The site on this DUF4326 domain-containing protein from Hyphomicrobiales posed a problem of mixed chemistry. Its helices presented aliphatic side chains, with basic residues at one end of the patch and acidic ones at the other, so a binder had to cover greasy surface while accommodating both kinds of charge.

Target sequence: MNDAPRPVRLRLSRAKGFNLQECARSVNGLPAVNCARPGPFGNPFVIGEKPAWPFTEFTPKRVETAEEAVALFRRALVKRAATNDASIDAIVSLRGKNLACWCAMGEPCHADVLLELANLPICEEVAP

Starting 64-residue minibinder: QPPISFPDFLREIRSFKSSRALKAYLRSDRFRRRASQFTSEDARDYILFVTALRLRELRLAEAQ

This is the structural model for those sequences.
């Protein structure tokens, strides 16, 4: 049996008394990271808006759907990680942590992309 | 060339023990042929990310 809890996507709430870390602890005991804008893990592709340069590289027009916003986020994130060590280190720092955003559970969310990439299996040990 | 499963392909990429060897593999016909078996955008994203992650791990280990 796998004893380690599986990190999950959490939904932020404006309800009085909501505390993200208490919510995460009650769900599975793991810490949580807020991935909503304007934080460093926020999605720069906003429904109803044209992206700002340099994200115009991925689309020059208004983002229309949540699915589109998440697909653009995935593409931009992977491209940046492939060419920028700080970007890949930032994603790795999310491993084993619950990730939160305002998106409704079951709806497309960029935090789901971060969750997936941060928690990819590492099969081979790197000798010190 | 026998076909390789996607999990085994990712495992092969992760198995390299030096950045020099991994870089040489990435330039090889073997890598090109195996990568071409997986055409979905998700698979391509995984290959790119796993490659970048393994190179980062190796460079960090080698820099000590």
């Amino acid at each position: 049996m796998n004893d380690a809890p599986r990190p999950v996507r959490l939904r932020l709430s404006r309800a009085k008394g909501f505390n993200l870390q208490e919510c995460a602890r009650s769900v599975n005991g793991l810490p949580a990271v807020n991935c909503a804008r304007p934080g460093p893990f926020g999605n720069p592709f906003v429904i109803g808006e044209k992206p700002a340069w340099p994200f115009t590289e991925f689309t020059p027009k208004r983002v229309e759907t949540a699915e589109e916003a998440v697909a653009l986020f995935r593409r931009a994130l992977v491209k940046r990680a492939a060419t920028n060590d700080a970007s890949i280190d930032a994603i790795v720092s999310l491993r084993g942590k619950n990730l939160a955003c305002w998106c409704a559970m079951g709806e497309p969310c960029h935090a789901d992309v971060l969750l997936e990439l941060a928690n990819l299996p590492i099969c081979e040990e790197v000798a010190p | 060339q026998p076909p390789i499963s996607f999990p085994d392909f990712l495992r092969e990429i992760r198995s390299f023990k030096s950045s020099r060897a991994l870089k040489a593999y990435l330039r090889s016909d073997r890598f090109r042929r195996r990568a071409s078996q997986f055409t979905s955008e998700d698979a391509r994203d995984y290959i790119l990310f796993v490659t970048a992650l393994r190179l980062r791990e190796l460079r960090l280990a080698e820099a000590q």

All structures and binding effects here came from computation, not experiment. The starting binder laid its fourth helix across the site, and each round modified the baseline, the best design up to that point.

## Round 1: position 57

The binder bearing E to Q at position 57 was predicted to engage the target more tightly than the starting design, and became the baseline. E57 had rested against target V126, whereas Q57 only grazed target I122. Binder R14 also picked up target P121. Shedding a charge with no salt-bridge partner may have helped, though the contacts gave no clear explanation.

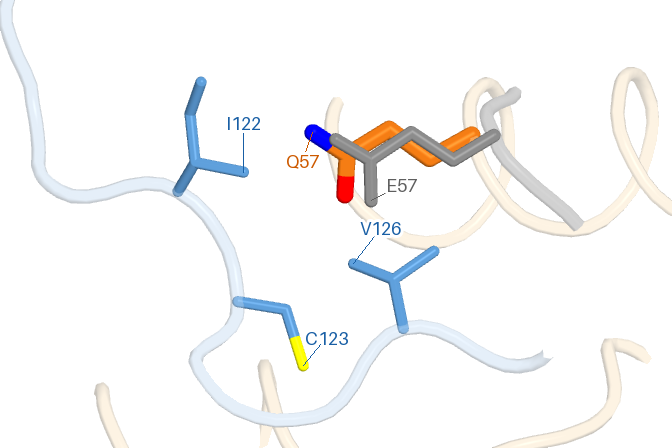
E to Q at position 57, with the old side chain in gray, the new in orange, and target I122, C123 and V126 in blue. The close-ups each come from a single predicted structure, whose polar contacts are dashed; a bond that most other predictions lack is treated as absent in the text.

## Round 2: positions 14 and 53

The predicted effect of R to Q at position 14 with L to Q at position 53 was reduced engagement, so the baseline stood. Q14, in the first helix, hydrogen-bonded to the backbone of target P121, but binder D45 lost its salt bridge to target R75. Q53 still met target I88, where an amide was plausibly a poorer partner than leucine.

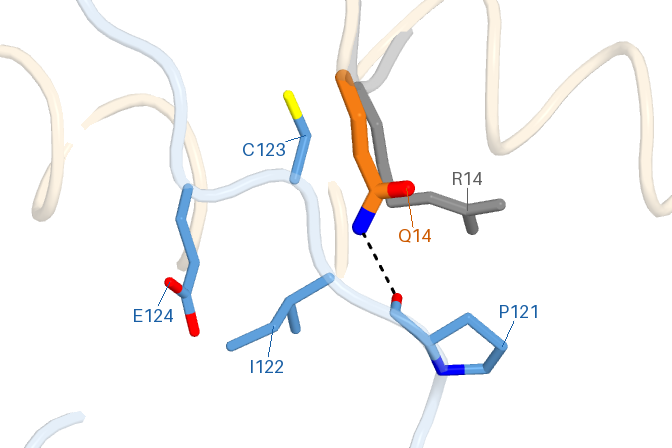
R to Q at position 14, with target P121, I122, C123 and E124.

## Round 3: positions 14, 17 and 49

With R to H at position 14, K to H at position 17 and F to Y at position 49, predicted engagement was preserved, and the baseline was kept. Y49 retained the phenylalanine's contacts with target V78, A81, I88, I91, L117 and L120, adding a hydrogen bond to the L117 backbone. H14 moved to target I122, and H17 made no lasting contact. The hydroxyl seemed tolerable, perhaps because the ring remained.

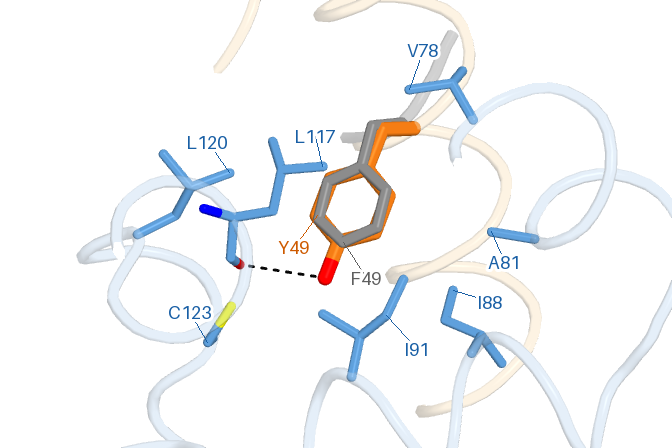
F to Y at position 49, among target V78, A81, I88, I91, L117 and L120.

## Round 4: positions 17 and 41

For the variant with K to T at position 17 and E to D at position 41, computed affinity stayed about level, and neither substitution was retained. Loop residue 17 gave up only a glancing contact. The shorter D41 still touched target R75 but lost the salt bridge, which looked dispensable, possibly because binder D45 also paired with R75.

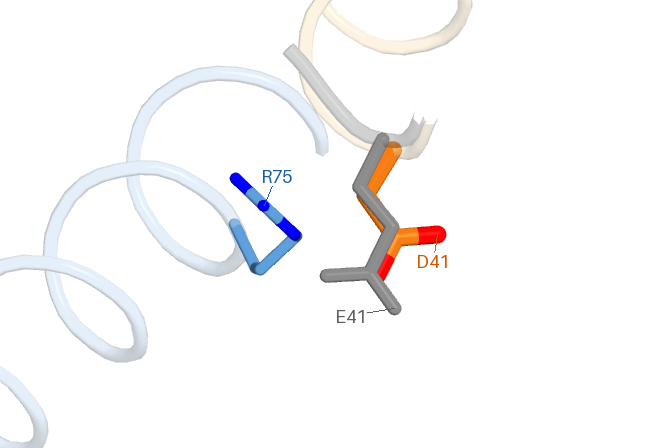
E to D at position 41, beside target R75.

## Round 5: positions 41, 49 and 54

With E to R at position 41, F to G at position 49 and R to D at position 54, the binder was predicted to fall far short of the baseline and was discarded. It could not be placed reliably on the target. Glycine removed the ring from the hydrophobic patch, arginine put a like charge where E41 had paired with target R75, and aspartate replaced a side chain touching target C123. Any could have contributed.

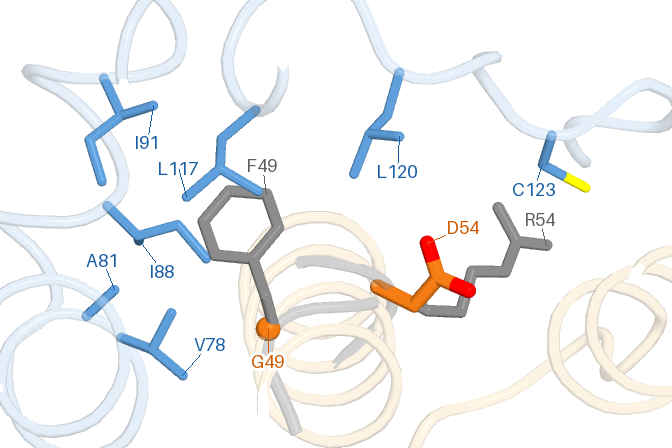
F to G at position 49 and R to D at position 54, overlaid on the earlier pose with target V78, I88, L117 and C123.

## Round 6: positions 45, 49 and 56

The binder bearing D to N at position 45, F to P at position 49 and R to Y at position 56 was expected to bind far less tightly, and was dropped. No trustworthy complex emerged. Proline probably disturbed the helix besides removing the ring, while the other substitutions took away the charges that had paired with target R75, D85 and D89.

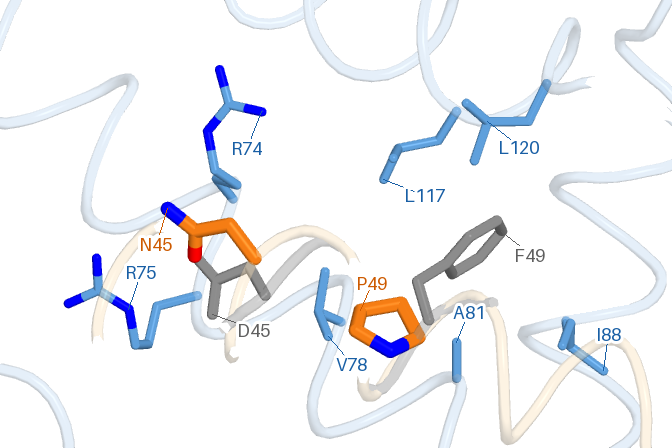
F to P at position 49 and D to N at position 45, overlaid on the earlier pose with target R74, R75, V78 and L117.

## Round 7: positions 14, 15 and 56

Combining R to I at position 14, S to L at position 15 and R to Y at position 56 sharply reduced predicted engagement, leaving the baseline unchanged. I14 touched target I122, and L15 stayed off the interface. Y56 hydrogen-bonded to target D89 but could not replace the arginine's salt bridges to D85 and D89. That lost charge was a likely cause, although binder D45 also lost target R75 and binder F49 lost target I88.

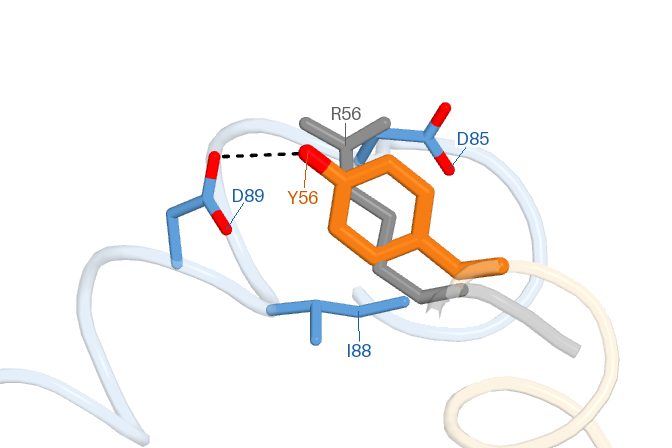
R to Y at position 56, with target D85, I88 and D89.

## Round 8: positions 48 and 49

Taking on L to F at position 48 and F to N at position 49 severely impaired predicted engagement, and the pair was rejected. The binding mode became uncertain. L48 had lain against target V78 and A82, where a ring might have been too bulky, and asparagine offered a small polar group to the aliphatic surface F49 had covered.

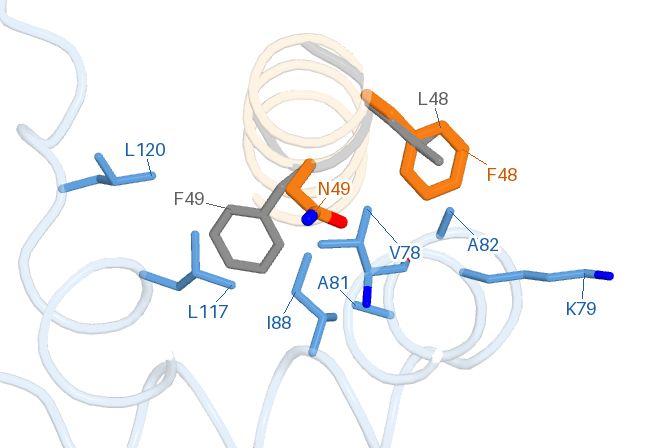
F to N at position 49 and L to F at position 48, overlaid on the earlier pose with target V78, A82, I88 and L117.

## Round 9: position 52

For the variant with A to R at position 52, predicted affinity held roughly steady, so the baseline remained. Alanine had touched only target A82. Arginine hydrogen-bonded to the backbone of target A81 and A82, lay along T83 and I88, and formed a salt bridge with D85. The binder also repositioned, with E41 switching from target R75 to K79 and D42 from target R74 to R75. A richer set of contacts brought no evident net gain.

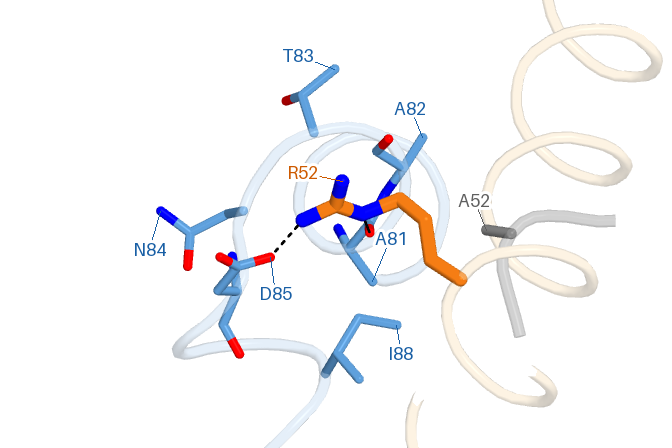
A to R at position 52, with target A81, A82, T83, D85 and I88.

## Round 10: positions 46, 52 and 56

With Y to E at position 46, A to R at position 52 and R to K at position 56, the binder was predicted to outperform the baseline, and replaced it. R52 made the same contacts as in round 9, and the binder again moved. E46 abandoned the tyrosine's target partners, E116, L117 and L120, for V78 and a salt bridge with R74. K56 paired with target D89 and touched I88 and V92, leaving D85 to binder R52.

Since R52 alone had been neutral, the gain apparently required at least one companion substitution. Plausibly E46 took up the target arginine that binder D42 had released.

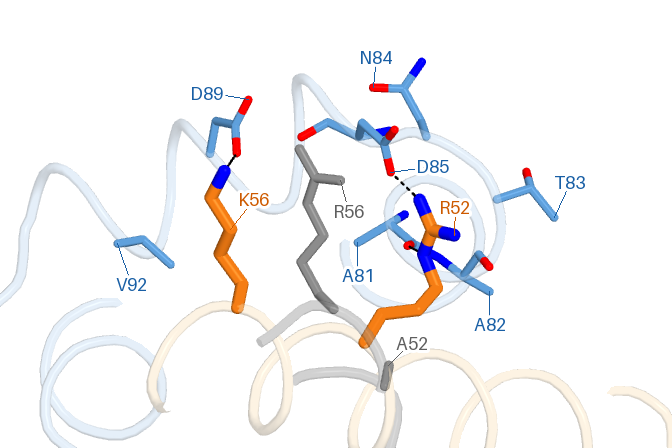
A to R at position 52 and R to K at position 56, with target A81, A82, D85, D89 and V92.

## Round 11: positions 42 and 53

The binder bearing D to N at position 42 and L to V at position 53 was predicted to engage far less tightly, and was set aside. N42 reduced a salt bridge with target R75 to a hydrogen bond, and binder D45 lost its pairing with target K79. L53 had brushed target I88, I91, V92, L117 and L120, but the shorter valine, a poorer helix former, skimmed only I88 and V92. Either lost charge or lost reach could have mattered.

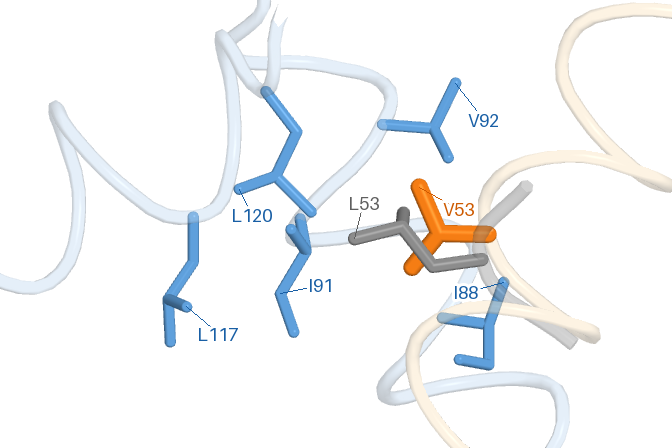
L to V at position 53, with target I88, I91, V92, L117 and L120.

## Round 12: positions 49 and 57

Together, F to M at position 49 and Q to T at position 57 improved predicted engagement, and both were carried forward. M49 kept target V78 and A81 but relinquished I88, I91 and L117, while binder L53 settled against I91 and L117. T57 made firmer contact with target R95 and I122 than glutamine had. Flexible methionine may have let the neighboring turn of helix seat better, though neither substitution was tested alone.

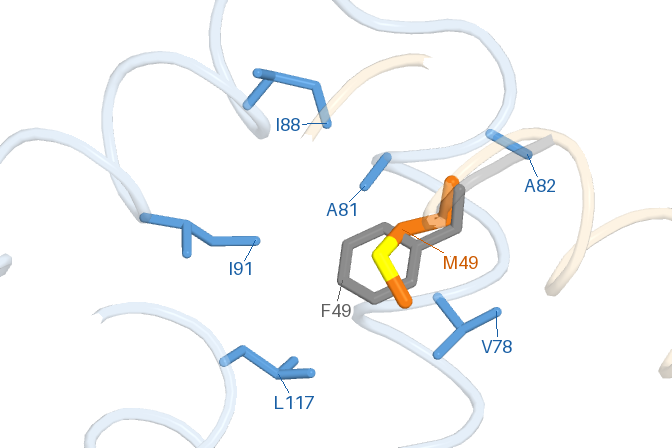
F to M at position 49, with target V78, A81, I88, I91 and L117.

## Round 13: position 49

When the binder took on M to E at position 49, its expected engagement was drastically impaired, so methionine stayed. No dependable placement was found. Glutamate is of similar length, but against target V78 and A81 it would have buried a carboxylate in nonpolar surroundings. This lone substitution supported the inference that the position needed hydrophobic bulk.

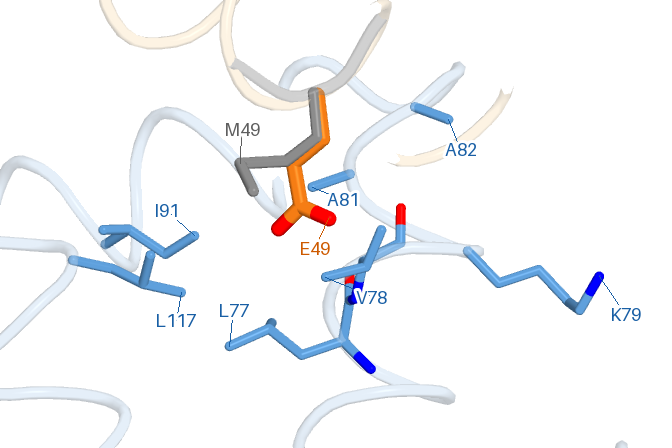
M to E at position 49, overlaid on the earlier pose with target V78, A81, I91 and L117.

## Round 14: position 16

For the variant with F to M at position 16, modelled affinity was essentially unchanged, and it was not adopted. Neither side chain at this loop position made sustained contact with the target, which probably explained the indifference.

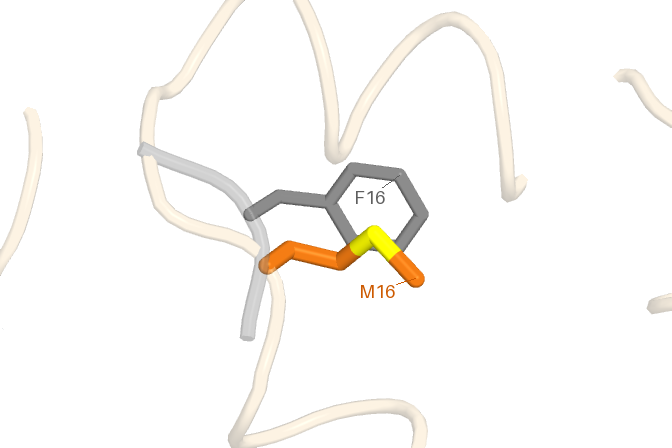
F to M at position 16, with no target residue near enough to draw.

## Round 15: positions 45, 48 and 50

With D to N at position 45, L to M at position 48 and V to N at position 50, the binder surpassed the baseline in prediction and succeeded it. N45 gave up the salt bridge to target K79 but still touched K79 and A82, and added V78. M48 met target A82 as leucine had, position 50 remained off the interface, and binder M49 reached target L117. Closer nonpolar contact may have outweighed the lost ion pair. The tolerance of N45 here suggested that round 6 had suffered mainly from its other substitutions.

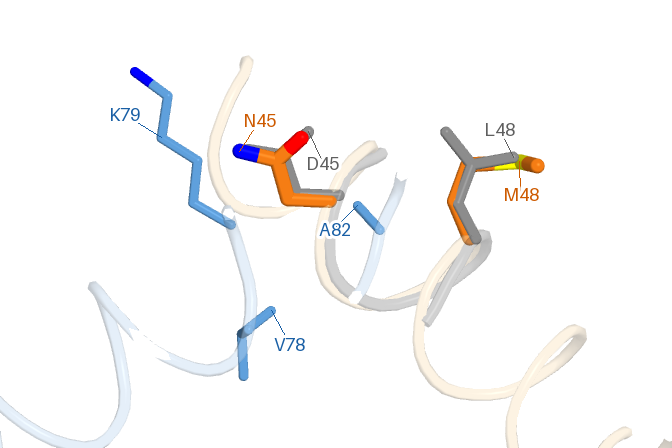
D to N at position 45 and L to M at position 48, with target V78, K79 and A82.

## Round 16: positions 46, 51 and 52

The binder bearing E to Y at position 46, T to I at position 51 and R to A at position 52 was predicted to bind far less tightly, and was not kept. Y46 made a hydrogen bond to target R74 in place of the salt bridge, and I51 made no stable contact. A52 touched only target I88, forfeiting the backbone hydrogen bonds and the D85 salt bridge. Binder L53 and L60 also lost target L117 and V92, respectively. The design had seemingly come to depend on E46, R52 or both.

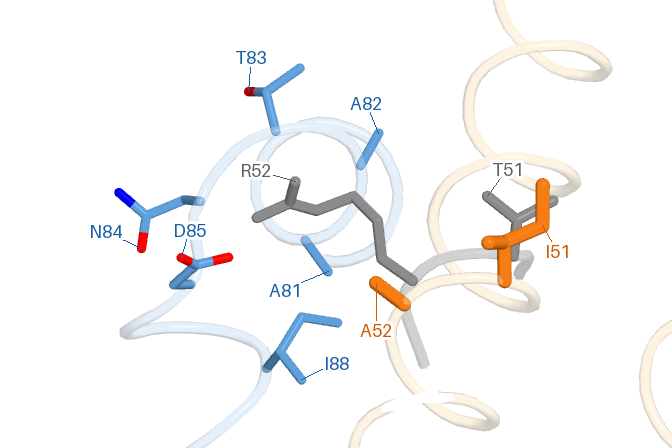
R to A at position 52 and T to I at position 51, with target A81, A82, D85 and I88.

## The resulting design

The best design overall came from round 15 and carried forward the substitutions of rounds 1, 10 and 12, with T superseding Q at position 57. It was predicted to bind far better than the start, through a confidently modelled interface.

Final sequence: QPPISFPDFLREIRSFKSSRALKAYLRSDRFRRRASQFTSEDARNEIMMNTRLRLKTLRLAEAQ

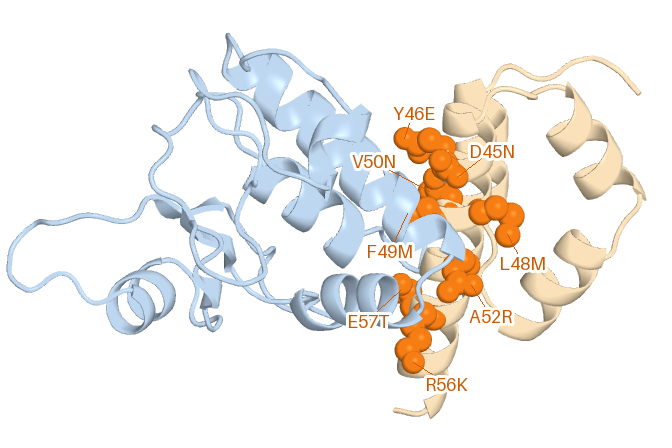
The final complex, with the target in pale blue, the binder in pale orange, and side chains differing from the start as orange spheres.

## What this target wants

The predictions favored a helix with a hydrophobic middle and oppositely charged ends. Position 49 needed a sizeable, largely nonpolar side chain against target V78, A81 and L117, and M, F and Y all served. Leucine at 53 covered target I88, I91 and L117, supported by binder M48 on target A82 and T57 on target I122.

At one end, the favored arrangement paired binder D42 and E46 with target R75 and R74, and binder E41 with target K79, while position 45 could be neutral. At the other, it paired binder R52 with target D85 and the A81 and A82 backbone, and binder K56 with target D89.

The clearest thing to avoid was glutamate at 49. Designs with G, P or N there, Q or V at 53, N at 42, Y at 56, or Y46 and A52 restored together also fared worse in prediction, though always alongside other substitutions.